# Nanobody mutations against Roseibium acylphosphatase

The target is an acylphosphatase from Roseibium: MAEERAVHIMVMGRVQGVGYRKWLAKRASSLGLSGWARNLSDGAVEAVLSGPSATVKALLIAAREGPPNALVQEVKVIDEVPLVYGSFEVRETV

The starting nanobody, numbered sequentially along the chain as the target is: QVQLVESGGGLVRPGGSLRLSCAASGSTSIFIYMGWYRQAPGKQRELVARIYLSGSTYYADSVKGRFTISRDNAKNAVYLQMNSLKPEDTAVYYCNAVPVNGPGDEYWGQGTQVTVSS

Modelled complex:
């Protein structure tokens, strides 16, 4: 059984208005990860990524690039958090 | 349904102290962070302090050294100890909590008034 983890992250940079949240959700879903992503009012994208440790790591690496129009300055892993199951969701901007 | 209930606000003289409390009620999972925001008349709501699941904290520069945030995960509660209060700390203080998994967004309390006046 593959080791699983969940991480709470913040993505800073020019990451809103460039399709980042939807891009991240699409990649997470295609990789079979659970969790969610949302835009914050300060311009960051916040997410929880949950699933096999190697898969979460792969998405974290890809998240530093993002979709073509993004300019990612930082992907900060804030905490390990409890596992989340189910489909990956896009949440409303807060 | 989750409800956040703040308490501990009031009127205090400059240099005084207050302790704000906020408890989540209802069936809730884990909050990945809880925090306090404040809104003074005519100003936008601002983040004052935040505490993450790991225990890591954030403080706005204007309150560093004077305010201490803490949490009790067993009670789903967050506290703000406010020392050396100044008139510019006068505001409505709001509790905020973000669940790791749930109906999605975040929860806010109704607010508690803190007034610092000579």

All the structures and binding outcomes here come from prediction, and none has been measured.

## G102Q

G102Q, in CDR3 of the starting nanobody, is predicted to weaken binding. The glycine backbone hydrogen-bonds to target R91, whereas glutamine makes no lasting contact, although neighboring binder P103 now rests against target W36. Glycine can adopt backbone angles that other residues disfavor, which may be what lets the loop reach R91.

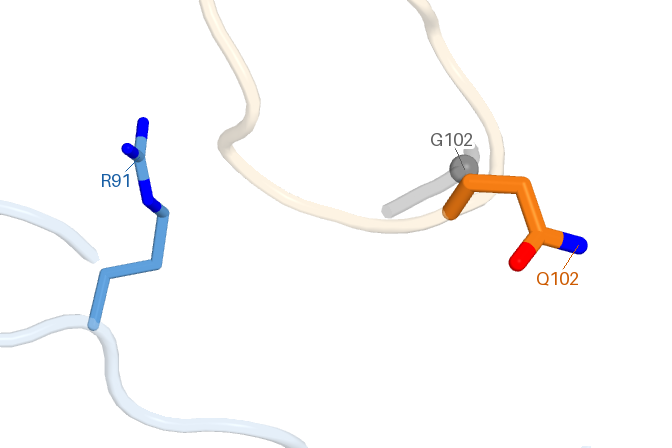
G102Q near target R91, with the old side chain in gray, the new one in orange and target residues in blue. These views use one predicted model apiece and draw its polar contacts as dashes; the discussion ignores those that don't recur across predictions.

## E106S

Predicted binding is sharply reduced by E106S. This CDR3 glutamate forms a salt bridge with target R38 and lies against target V94, and with serine the complex can no longer be modelled reliably. Serine is short and uncharged, so it presumably replaces neither interaction.

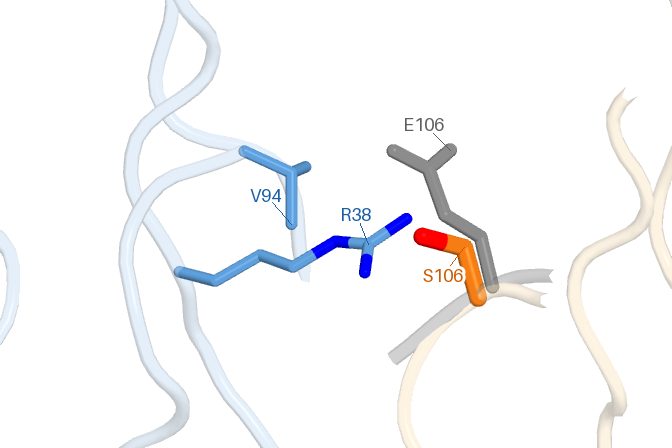
E106S with target R38 and V94.

## Y33F

Y33F, in CDR1, is predicted to be strongly deleterious. The tyrosine sits against target H8 and hydrogen-bonds to target E46, while the mutant has no dependable binding geometry. Phenylalanine lacks only the hydroxyl, which suggests that a ring alone is a poor partner for this polar patch.

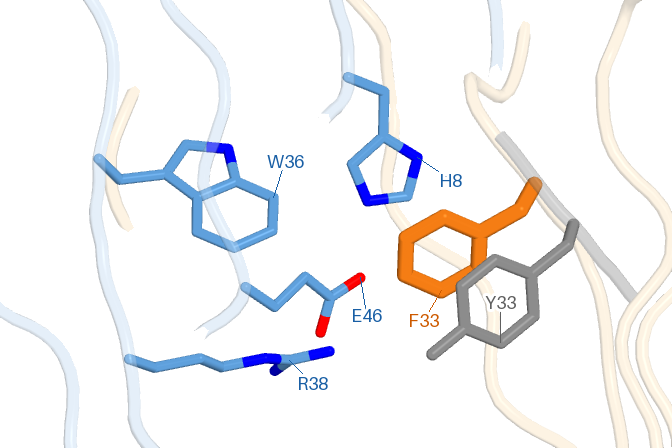
Y33F among target H8, W36, R38 and E46.

## Y52Q/P99Y

The double mutant Y52Q/P99Y is predicted to bind far more weakly. In CDR2, Y52 covers target H8 and I78, and in CDR3, P99 only grazes target W36 and R91. No convincing complex emerges with both replaced. Losing an aromatic face or exchanging a rigid proline for a bulky residue could each be responsible.

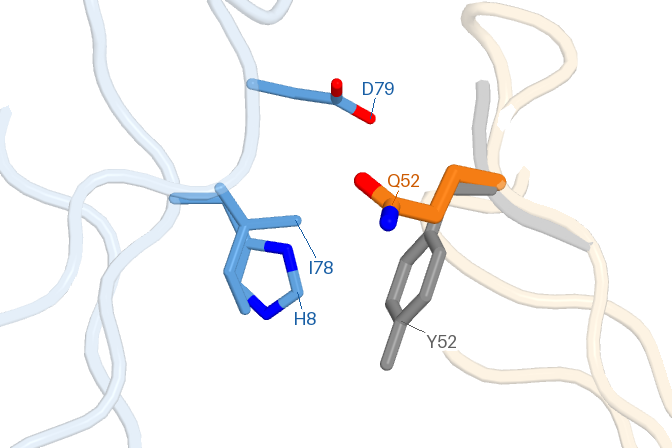
Y52Q, overlaid on the earlier design's pose, with target H8, I78 and D79.

## E106A

E106A is predicted to diminish binding greatly. Alanine has no charge to pair with target R38 and little reach toward target V94, and the nanobody's placement becomes uncertain. Since serine fares similarly, the likely problem is the missing glutamate.

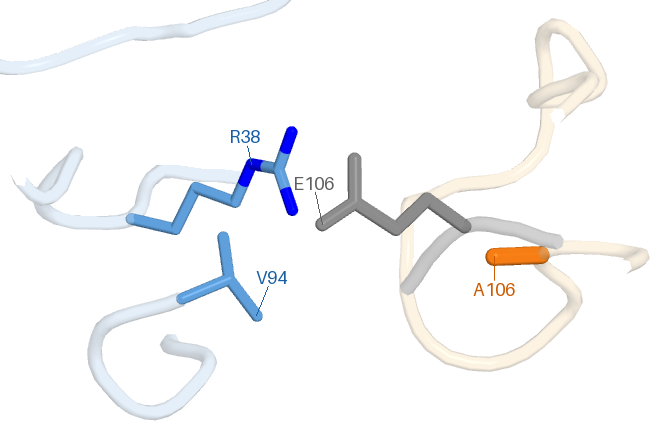
E106A beside target R38 and V94.

## N101W

With N101W in CDR3, predicted binding is much reduced. The asparagine lies against target V84, but tryptophan yields no trustworthy model of the complex. An indole may be too large for this spot, even though the neighboring valine is hydrophobic.

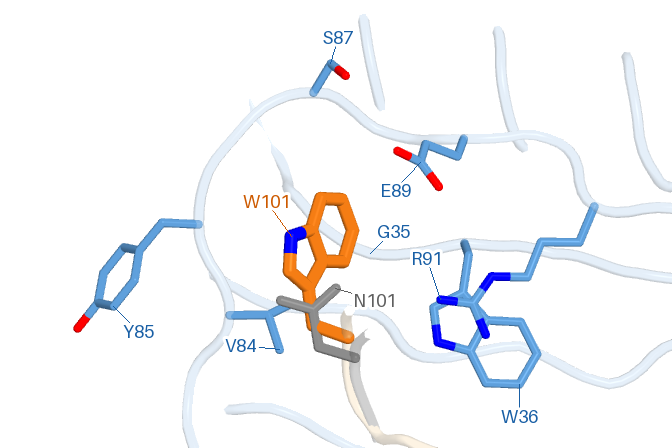
N101W with target residues including W36, V84, Y85 and R91.

## G102E/E106Q

Together, G102E/E106Q are predicted to weaken binding severely. They alter the CDR3 residues that hydrogen-bond to target R91 and form the salt bridge with target R38, and the bound arrangement is left unresolved. A new acid at 102 apparently cannot make up for neutralizing 106, though neither mutation is tested alone.

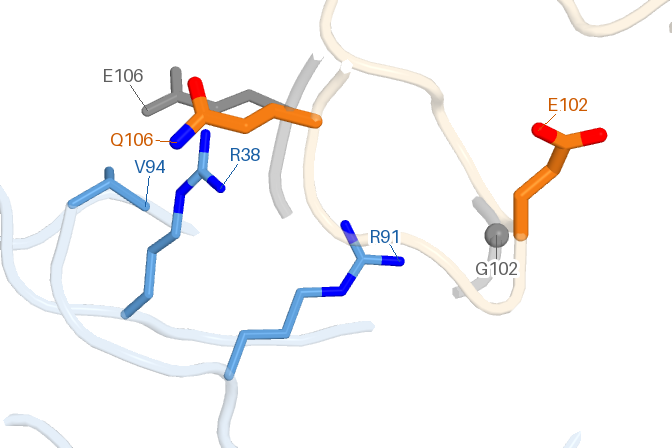
G102E/E106Q with target R38, R91 and V94.

## V98W

V98W is predicted to be highly deleterious. This CDR3 valine only brushes target R38, yet tryptophan leaves the nanobody without a reliable placement. A light contact need not mean spare room, and the large ring could crowd the target or reshape the loop.

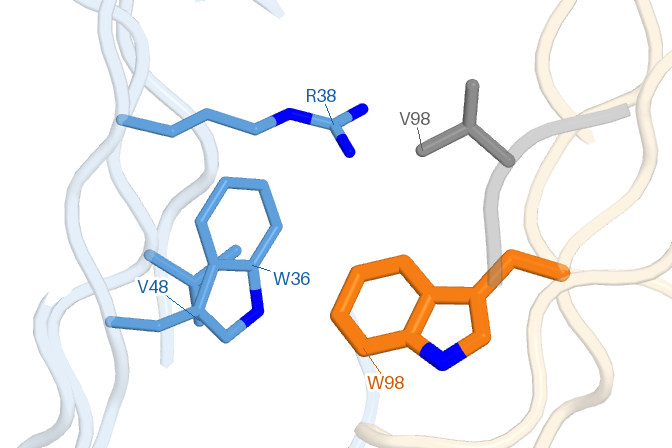
V98W near target W36, R38 and V48.

## Y52H

The Y52H mutant is predicted to bind much more weakly than the starting design, which remains the running best. Tyrosine's contacts with target H8 and I78 give way to an uncertain complex. Histidine is aromatic too, but its smaller, more polar ring probably covers that surface less well.

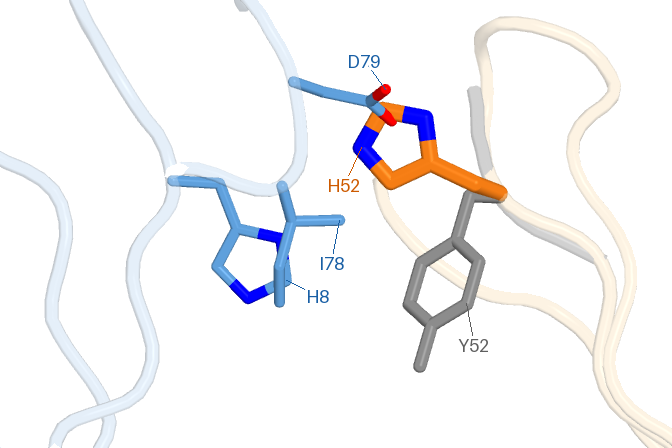
Y52H, superimposed on the earlier design's pose, with target H8, I78 and D79.

## I32V/Y33Q

Predicted binding is reduced for the CDR1 pair I32V/Y33Q. Binder I32 nestles against target H8, W36 and V81, and the shorter valine loses W36. Q33 gives up tyrosine's hydrogen bond to target E46 and only skims H8, R38 and E46.

CDR3 makes new contacts, with V98 meeting target W36 and the P99 backbone hydrogen-bonding to target R91, but these apparently do not compensate. The two mutations' effects cannot be separated, and the contacts do not establish why this pair suffers less than Y33F.

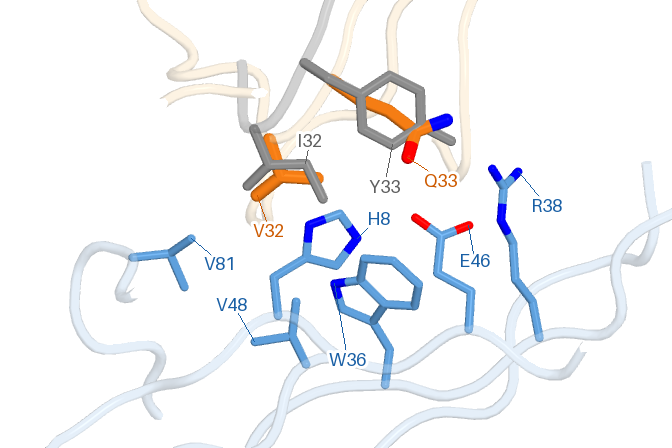
I32V/Y33Q with target H8, W36, R38, E46, V48 and V81.

## I30L

I30L, also in CDR1, is predicted to diminish binding. Both isomers touch target P82, but in the mutant, binder V100 loses its contact with target V81. The change in branching may shift how the loops sit, so even a conservative mutation can have a cost elsewhere.

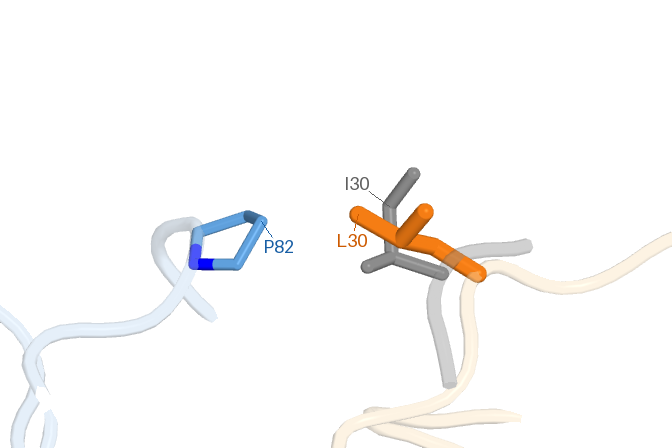
I30L against target P82.

## I32K

I32K is predicted to weaken binding drastically. Isoleucine fits against target H8, W36 and V81, whereas lysine gives no credible bound structure. Placing a charge in this largely nonpolar spot is probably costly, because it would have to shed water.

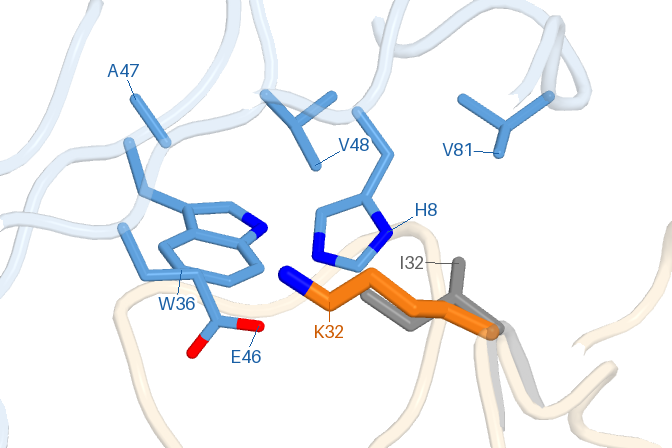
I32K, laid over the earlier design's pose, with target residues including H8, W36, E46 and V81.

## Y52S

Y52S is predicted to be very deleterious. Serine keeps a hydroxyl but drops the ring that spans target H8 and I78, and the docking becomes unreliable. Taken with the histidine result, this suggests the site needs tyrosine's broad surface.

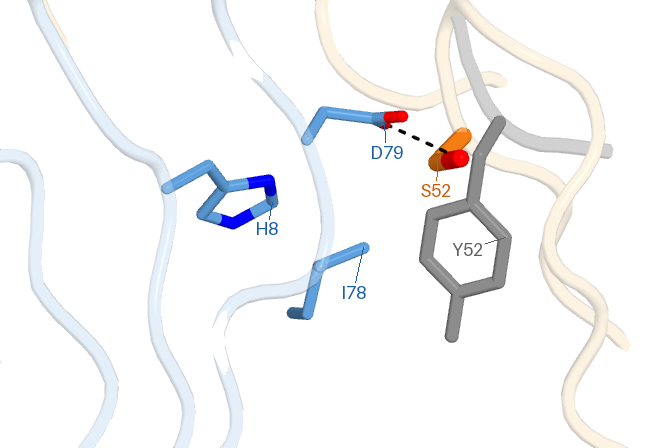
Y52S with target H8, I78 and D79.

## I32W/N101L

For I32W/N101L, predicted binding is greatly reduced. The original residues contact target H8, W36 and V81 from position 32 and target V84 from position 101, and the mutant has no well-defined binding mode. Tryptophan could overfill the space at 32, but the leucine may also contribute.

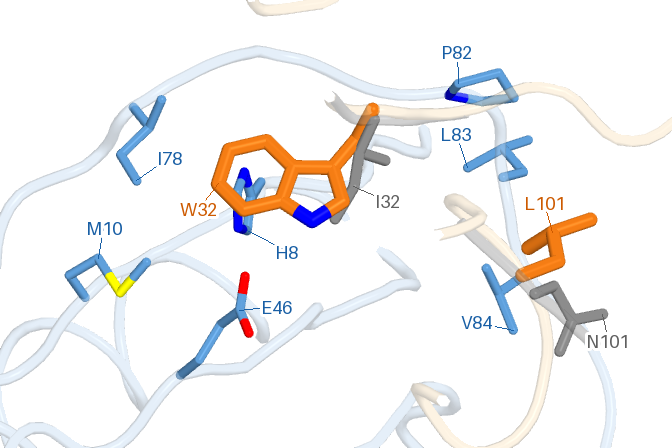
I32W/N101L, placed on the earlier design's pose, with target residues including H8, E46, I78 and V84.

## L53Y

L53Y, in CDR2, is predicted to strengthen binding. Tyrosine preserves leucine's backbone hydrogen bond to target D79 and its contact with target V81, and it extends to target P82. Aromatic rings often sit well against proline, so the added surface is a plausible source of the gain. This mutant becomes the running best.

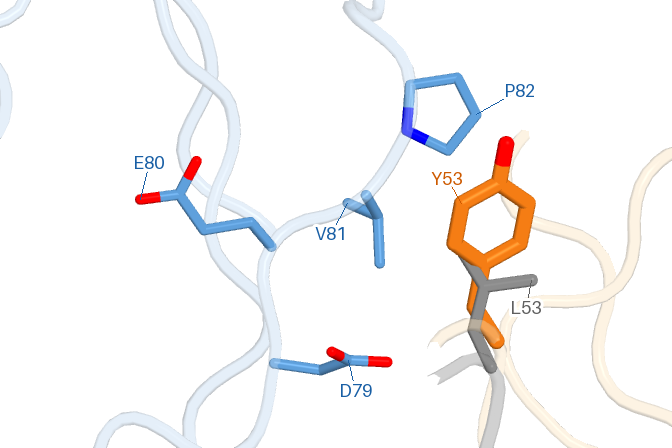
L53Y alongside target D79, E80, V81 and P82.

## E106S on the L53Y background

Added to L53Y, E106S is predicted to weaken binding. This time the complex can still be modelled, and it shows serine making only glancing contact with target R38 and V94, with the salt bridge gone. The penalty is smaller than before, perhaps because Y53 helps hold the nanobody in place. E106 stays.

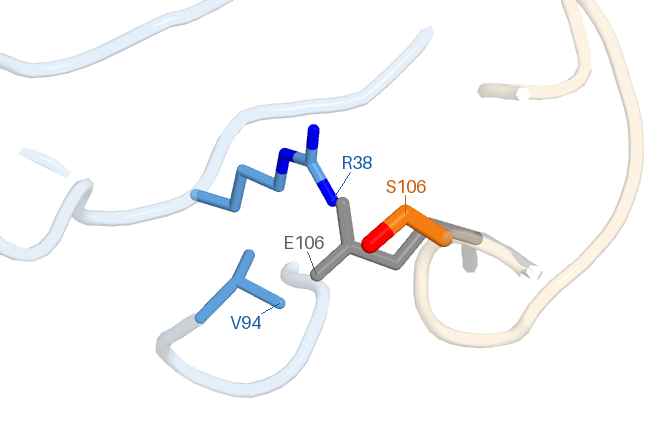
E106S in the L53Y design, with target R38 and V94.

## V100L

V100L, in CDR3, is predicted to boost binding over the running best. Leucine retains valine's backbone hydrogen bond to target W36 and its contact with target V81, and also reaches target V48, P82 and V84. The extra carbon seems to fill a hydrophobic hollow that valine only partly occupies. L53Y/V100L is carried forward.

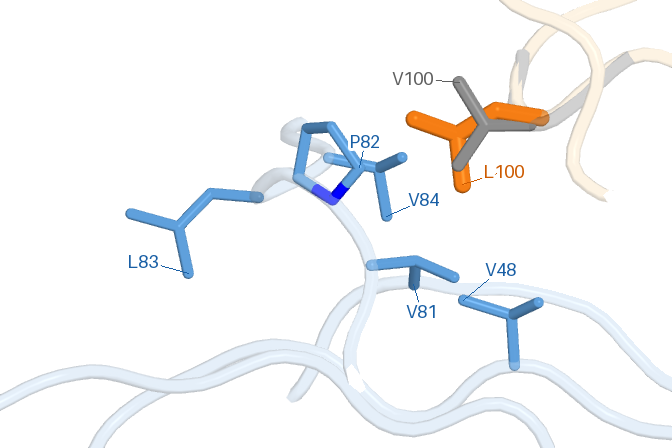
V100L among target V48, V81, P82, L83 and V84.

## Y33F on the L53Y/V100L background

In this background, Y33F is predicted to bind far more weakly than the running best. Here Y33 lies against target H8 and E46 and hydrogen-bonds to both R38 and E46. Removing its hydroxyl again leaves no dependable complex, so the added hydrophobic contacts do not appear to replace these polar ones. Y33 is kept.

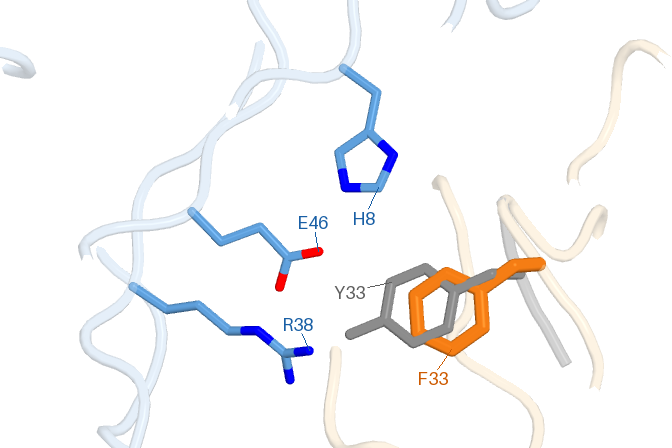
Y33F in the L53Y/V100L design, with target H8, R38 and E46.

## N101V/D105G

Predicted binding is improved by the CDR3 pair N101V/D105G, which joins the running best. Valine keeps asparagine's contact with target V84 and offers it a nonpolar partner. D105 has no persistent target contact, whereas G105 hydrogen-bonds through its backbone to target R38. The backbone of binder L100 also gains a hydrogen bond to target R91.

Glycine may let the loop settle closer to the arginines, but the benefit belongs to the pair, since neither mutation is tested separately.

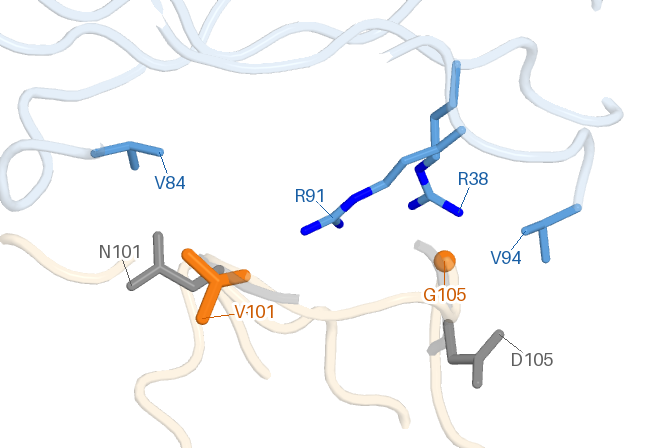
N101V/D105G with target R38, V84, R91 and V94.

## The resulting nanobody

The best design overall is L53Y/V100L/N101V/D105G. It has a confidently modelled interface and is predicted to bind far more tightly than the starting nanobody.

Its sequence is: QVQLVESGGGLVRPGGSLRLSCAASGSTSIFIYMGWYRQAPGKQRELVARIYYSGSTYYADSVKGRFTISRDNAKNAVYLQMNSLKPEDTAVYYCNAVPLVGPGGEYWGQGTQVTVSS

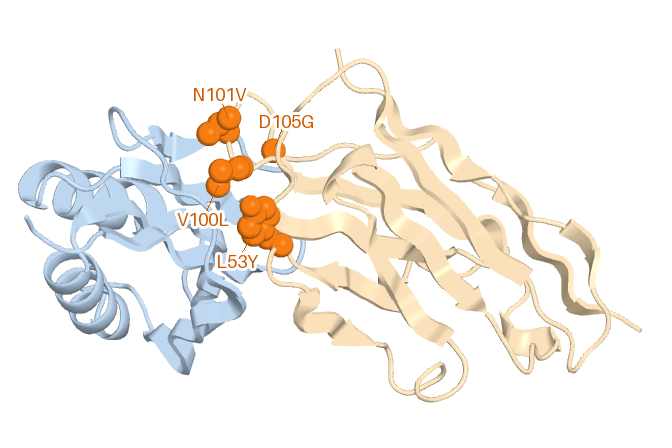
The final complex, with the target in pale blue, the nanobody in pale orange and the side chains that differ from the start as orange spheres.

## What this target wants from a binder

The predictions favor nonpolar side chains of well-matched size against target V48, V81, P82 and V84. That means isoleucine at binder positions 30 and 32, tyrosine at 53 and leucine at 100. Valine at 101 also fits, at least alongside G105. Target H8 and I78 are best covered by the full tyrosine ring at binder position 52.

On the polar side, the models favor binder Y33, whose hydroxyl can hydrogen-bond to target R38 and E46, and binder E106, whose charge pairs with R38. Backbone hydrogen bonds complete the interface. Binder Y53 and S54 engage target D79, with the serine side chain helping. In CDR3, L100 bonds to target W36, while P99, L100 and G102 bond to target R91, and G105 to target R38. Glycines at 102 and 105 probably help the loop take this shape.

The predictions argue against removing the Y33 hydroxyl or the E106 charge, shrinking Y52, putting lysine at 32, replacing G102 or introducing tryptophan at 98 or 101. Even leucine at 30 is disfavored. They reward extending a side chain onto nearby hydrophobic surface while the existing hydrogen bonds and salt bridge stay intact.